User: The target is the phosphocarrier protein HPr from Bacillaceae: MIKKQFIVNKETGFARPAILLVSLAHPFASDIFLECRGKRINLKHSPKSIMDIMDLEIKPGTEIYLKAIGADEVQAIEMIKDSLIKNDYVQ

The starting design is an 86-residue minibinder: NSLTEEEKEELLGEVIEELVESLASYIESVPDEKKRKEIRQIVRKYAEKMIEAILNGKLNEEEIYEVFAVNYEKAREEIKEVLKQQ

The two are predicted to dock like this:
Amino acid sequence: MIKKQFIVNKETGFARPAILLVSLAHPFASDIFLECRGKRINLKHSPKSIMDIMDLEIKPGTEIYLKAIGADEVQAIEMIKDSLIKNDYVQ
Amino acid sequence: NSLTEEEKEELLGEVIEELVESLASYIESVPDEKKRKEIRQIVRKYAEKMIEAILNGKLNEEEIYEVFAVNYEKAREEIKEVLKQQ
């Protein structure tokens, strides 16, 4: 199991980050979760996952955690981290 | 004009935000929390239907806007039925 914390930068709308997270999680064998404010969202249950993330009403400064459990857990978290940073969604 | 996966995801994000924002005015106008929850559930239902259709389909840009329009109008009609209830 690997877990990483991120601080959100995104000022308006979280639909594109939510779509990105769900899309990136899809090809990995690991179970992958977003955790925020004590809620845990499985990223592999689109379209439900996307709207669950939207319902969190994540704002700039919000702390989120990405958690992966599985054979490719390290690769999953590293790819998600790199993509979130590249898109300026997190610090 | 075929869309790349990245272009499809960008457009999907835009139509999700538009659906939610355009229908949010109905929620703000309703003082009854039970009705507000019901309206939020309607918005979520049609947002999820729209997302599924766009992600699972091989849709061009025009077809994506058509899916958005259909789900927006269905959501709007169901919301209006909630608002008629006393």

Where do they meet?

Reply: Binder helix 1 lies against target G13 to R16, I19 and S23. Helix 2 covers target P47, I50 and M51, beside K48, D52 and D55. All structures here are computed, as is every judgment that a swap strengthens, weakens or preserves binding.

User: Binder V43, in helix 2, has no lasting target contact. How does V43->R change predicted affinity?

Reply: It raises it, so this variant becomes the parent sequence. R43 makes no lasting contact either, leaving the cause unclear, though binder I16 now meets target M54 and binder R44 rests against target D52.

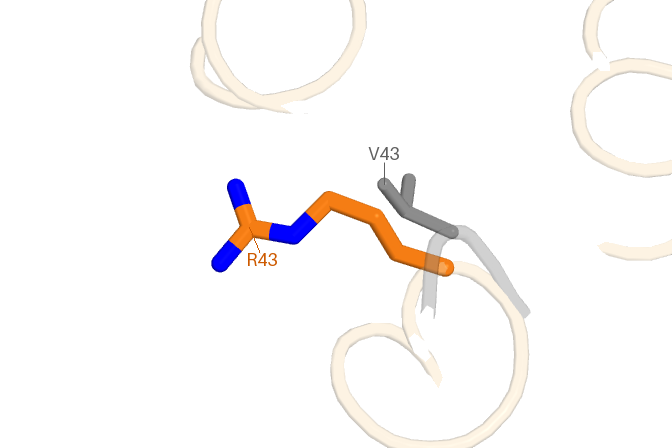
V43->R, with no target residue near enough to draw; close-ups show old side chains gray, new ones orange and target residues blue. These views use one predicted model apiece and draw its polar contacts as dashes; only those that persist from model to model count as bonds in the text.

User: Next come E6->Q, R44->K and E52->S. E6 grazes target R16, and E52 touches target P47. R44 contacts target M51, the K48 backbone and, through salt bridges, D52 and D55. Which way do these push binding?

Reply: Downward, in the prediction. K44 keeps the salt bridges but loses the backbone hydrogen bond, while Q6 and S52 lose contact. No single swap can be blamed.

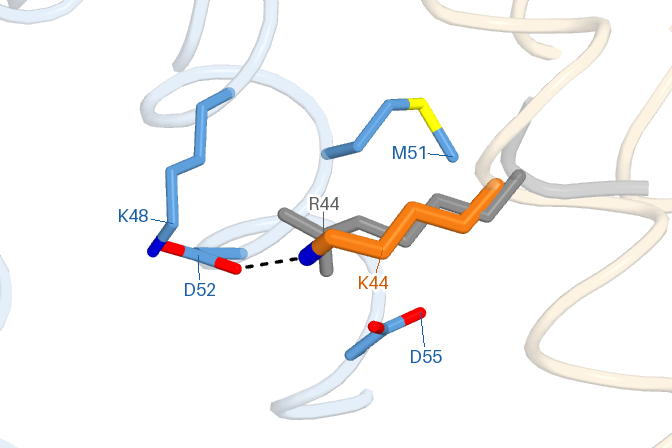
R44->K beside target K48, M51, D52 and D55.

User: I'm tempted to drop the variant with E17->I, R44->V and E48->W. E17 hydrogen-bonds to the target's F14 and A15 backbone, R44 pairs with its aspartates, and E48 rests on its P47 and M51. Would I miss a better binder?

Reply: No, predicted binding falls sharply, and no reliable pose emerges. Removing hydrogen bonds and salt bridges together may be too much.

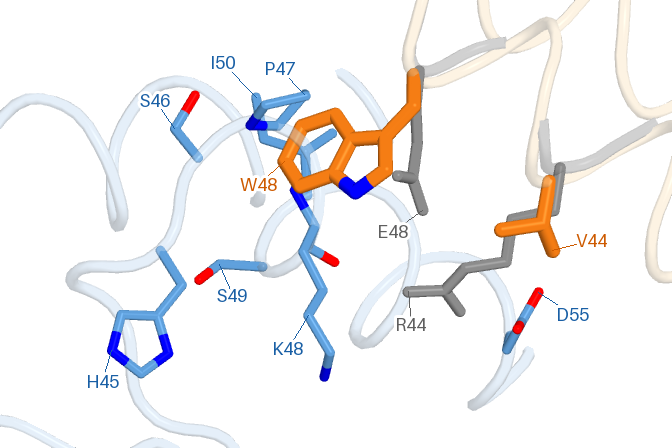
R44->V and E48->W, overlaid on the parent's pose, near target H45 to I50 and D55.

User: State how E9->V, E17->Y and E48->I alter the interaction. E9 touches target I19; E17 and E48 sit as before.

Reply: It is predicted to weaken greatly. V9 retains target I19, but Y17 lies on target T12 and G13 without the backbone bonds, and I48 loses target P47. Either loss could matter.

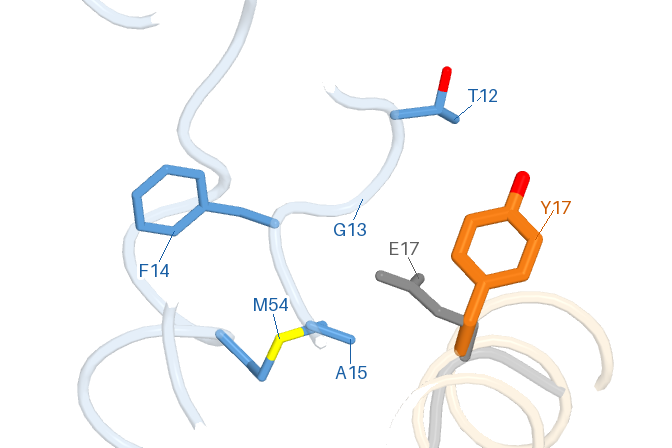
E17->Y beside target T12 to A15 and M54.

User: What does E17->D alone do to affinity, at that same backbone site?

Reply: Probably little. D17 keeps the hydrogen bonds and the packing on target G13 and A15, so a shorter carboxylate apparently serves too.

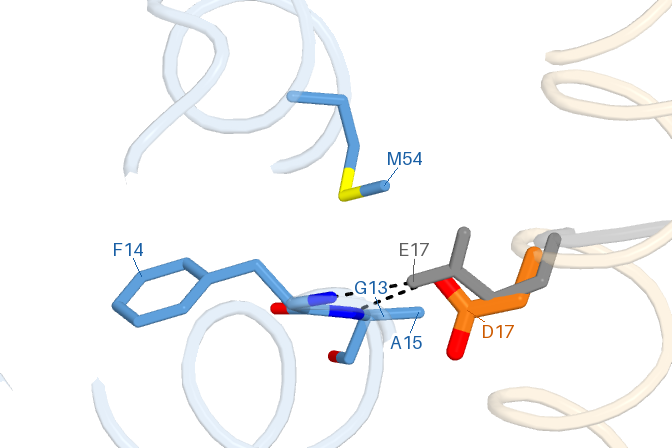
E17->D beside target G13, F14, A15 and M54.

User: In which direction does E48->K, over target P47 and M51, push binding?

Reply: Steeply downward, by prediction, with no trustworthy pose. The new positive charge may be repelled by the target's own K48.

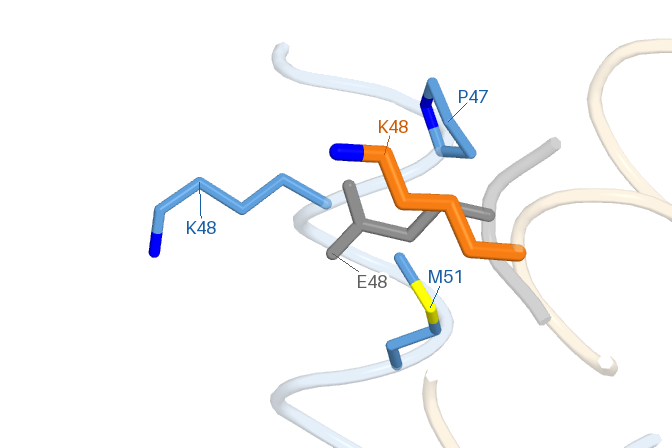
Binder E48->K beside target P47, K48 and M51.

User: L11, in helix 1, makes no stable target contact. Would skipping L11->V cost me a better binder?

Reply: No, expected binding is about the same. V11 also stays clear of the target.

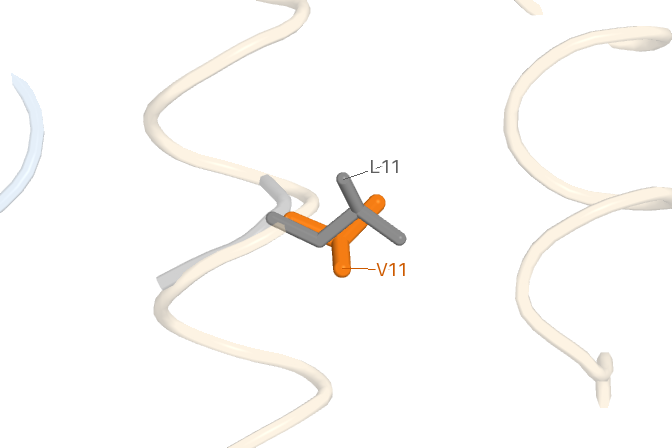
L11->V, with no target residue within drawing range.

User: How do E17->D, R44->K and A47->G together alter the interaction? E17 holds the target backbone, R44 the aspartates, and A47 touches target M51.

Reply: The modelled interaction is enhanced, and all three enter the parent sequence. D17 keeps its hydrogen bonds, K44 bridges target D52 and D55, and G47 only skims target M51. Binder R43 gains a salt bridge to target D55, and binder V20 reaches target M54. Losing the methyl at 47 may let the helices settle, but no variant isolates that.

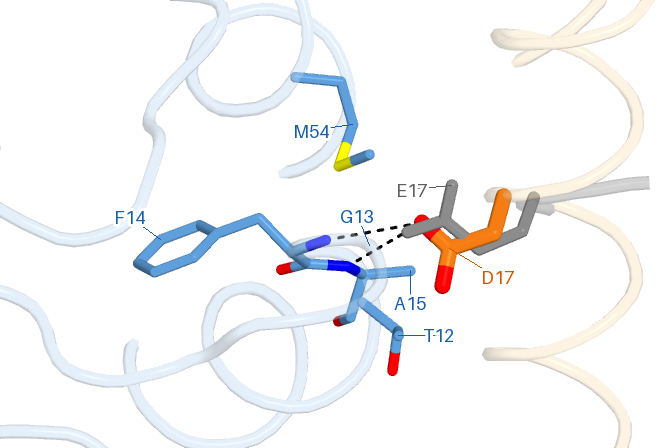
E17->D beside target T12 to A15 and M54.

User: E10 rests on target R16, R40 grazes target D55 and E57, and I51 sits on target P47, I50 and M51. How do E10->M, R40->Y and I51->F change affinity?

Reply: Predicted affinity drops heavily. M10 keeps target R16, and Y40 hydrogen-bonds to target E57. F51 trades target M51 for I19, which binder I16 loses. The ring may disrupt packing, though the other swaps could contribute.

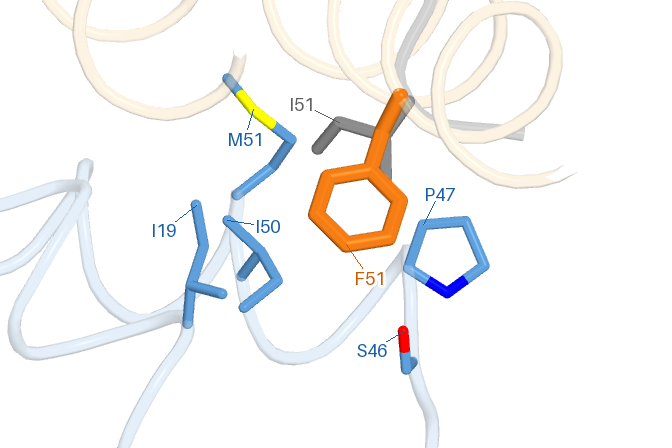
I51->F beside target I19, S46, P47, I50 and M51.

User: R43 now pairs with target D55. Where does R43->L send binding?

Reply: Far down, in the model. L43 merely brushes target M51. Binder R40 picks up D55, but apparently cannot replace a positive charge at 43.

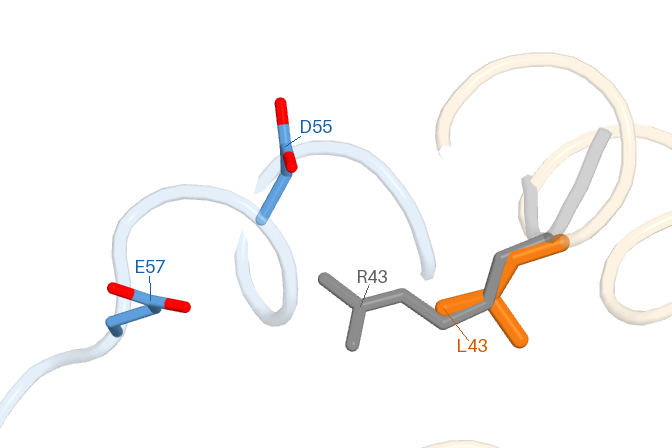
R43->L beside target D55 and E57.

User: Binder L55 lightly touches target S46. If I drop L55->Q, do I miss an improvement?

Reply: No, computed binding is similar. Q55 hydrogen-bonds to target S46, perhaps gaining little over bonding to water.

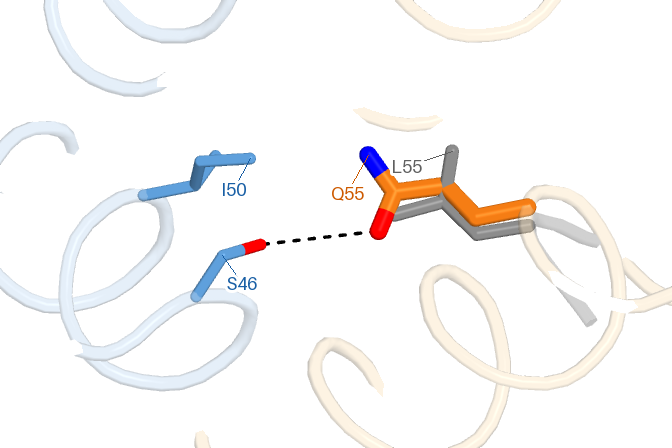
L55->Q beside target S46 and I50.

User: State the effect of E9->M, where E9 lies on target I19.

Reply: The predicted interaction is essentially unaltered. M9 only grazes target R16 and I19, suggesting this contact contributes little.

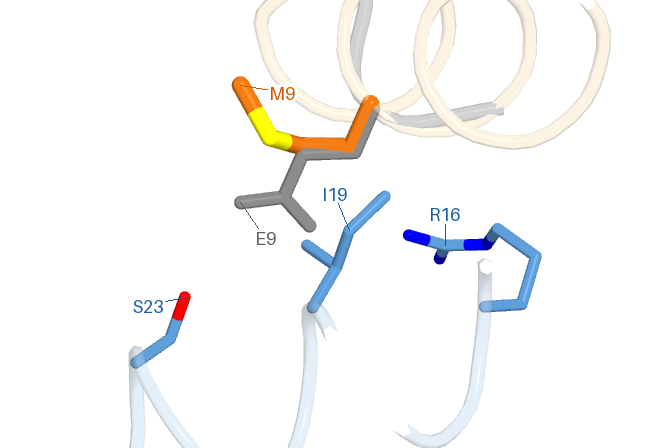
E9->M beside target R16, I19 and S23.

User: E48 now lies across target P47, K48 and M51. How does E48->Y change affinity?

Reply: It probably lowers it. Y48 keeps target P47 and K48 but loses M51, and binder K44 ends up near the like-charged target K48. A rigid ring may fit this surface poorly.

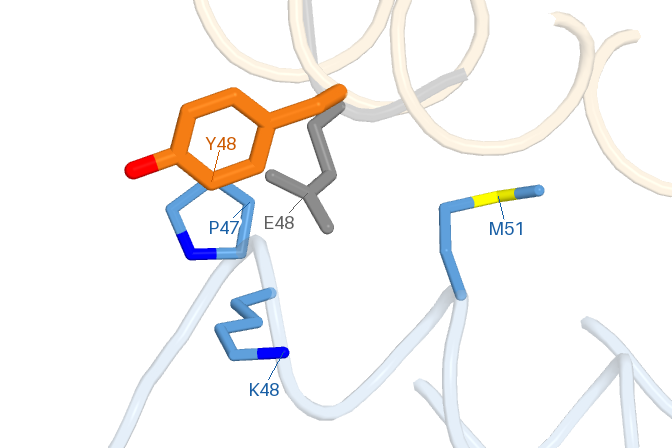
E48->Y beside target P47, K48 and M51.

User: And which way does E48->M push binding, from those same contacts?

Reply: Predicted binding stays about put. M48 covers target P47, K48 and M51, suggesting that a flexible chain's packing matters more than negative charge.

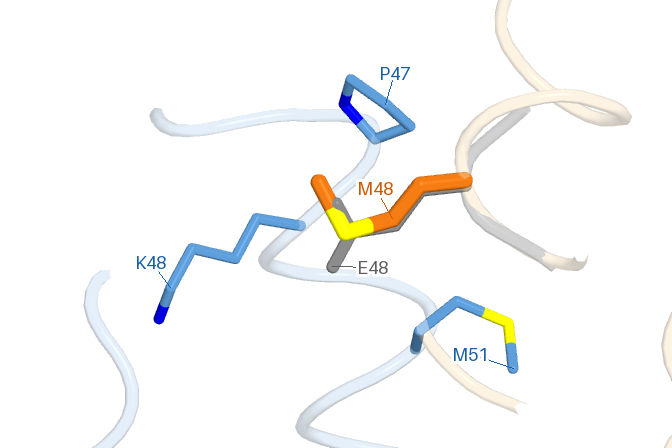
E48->M beside target P47, K48 and M51.

User: Would leaving out E9->Y, again on target I19, mean missing a better binder?

Reply: No, it is expected to bind comparably. Y9 still touches target I19, so there seems to be room for a ring.

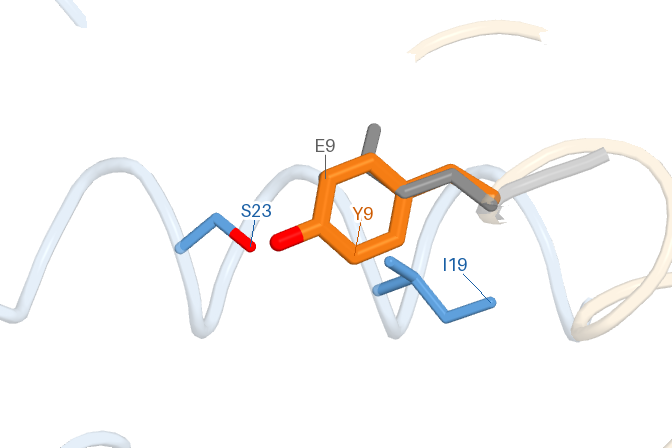
E9->Y beside target I19 and S23.

User: How does E10->V alter the interaction, given that E10 leans on target R16?

Reply: Hardly at all, by prediction. V10 scarcely reaches target R16, so that contact looks dispensable.

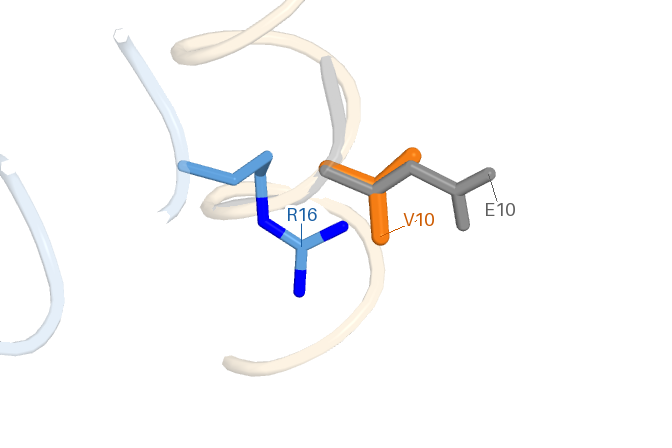
E10->V beside target R16.

User: What does I51->Y do to affinity, on target P47, I50 and M51?

Reply: Modelled affinity falls greatly. Y51 hydrogen-bonds to target S46 but loses target M51, and binder I16 shifts from target I19 to M51. This resembles the F51 variant, suggesting that rings crowd the hydrophobic center.

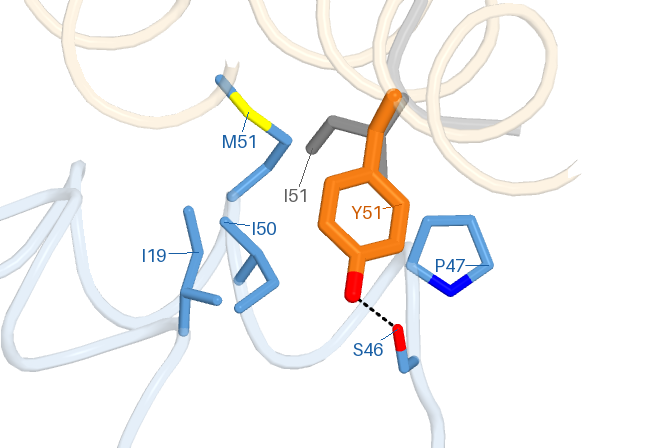
I51->Y beside target I19, S46, P47, I50 and M51.

User: In which direction do E9->L, D17->Y and R40->N push binding? E9 touches target I19, D17 bonds to the target backbone, and R40 skims target D55 and E57.

Reply: Strongly downward, as computed. L9 grazes target R16 and I19, and N40 hydrogen-bonds to target D55. Y17 again lacks the backbone bonds, making it the likeliest cause, though it is never tested alone.

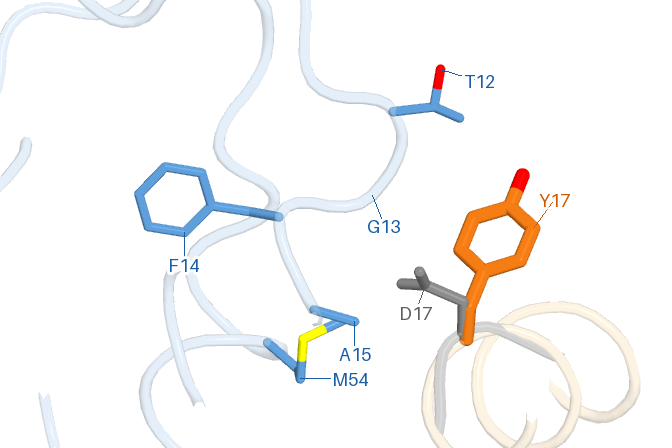
D17->Y beside target T12 to A15 and M54.

User: I might drop the variant with E9->K, D32->S and K49->E. E9 touches target I19; loop residue D32 and helix 2 residue K49 have no lasting target contact. Would I miss a better binder?

Reply: No, predicted binding barely moves. K9 still meets target I19, while S32 and E49 stay off the interface.

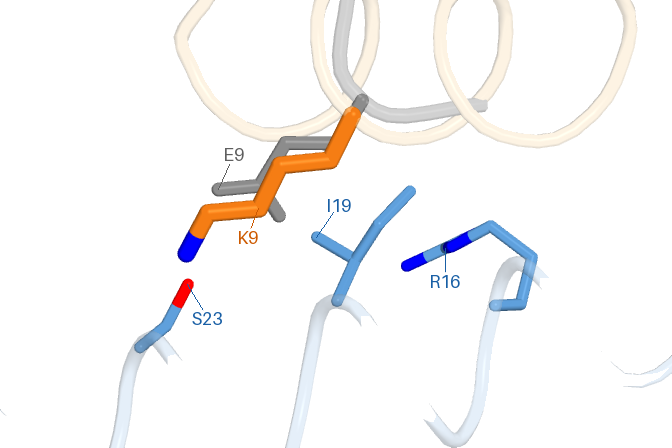
E9->K beside target R16, I19 and S23.

User: Which design comes out best overall?

Reply: The parent sequence carrying E17->D, V43->R, R44->K and A47->G: NSLTEEEKEELLGEVIDELVESLASYIESVPDEKKRKEIRQIRKKYGEKMIEAILNGKLNEEEIYEVFAVNYEKAREEIKEVLKQQ

It is predicted to bind far better than the start, with a confidently modelled interface.

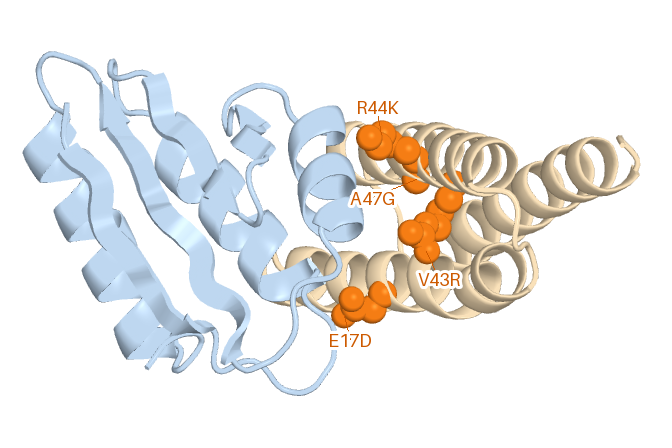
The final complex, target pale blue and binder pale orange, with side chains that differ from the start as orange spheres.

User: What does this target want from a binder?

Reply: The predictions favor a carboxylate at binder 17, accepting hydrogen bonds from the target's F14 and A15 backbone, and positive side chains at 43 and 44, facing target D52 and D55. Between these sites they favor aliphatic packing: binder I51 on target P47, I50 and M51, with binder I16 and V20 meeting target M54. Position 48 suits a flexible glutamate or methionine. Glycine at 47 belongs to the best design, but its own contribution is unresolved, and positions 9, 10, 11 and 55 tolerate the swaps tried singly.

The predictions argue against rings at binder 48 and 51, lysine at 48, leucine at 43 and, less certainly, losing the carboxylate at 17.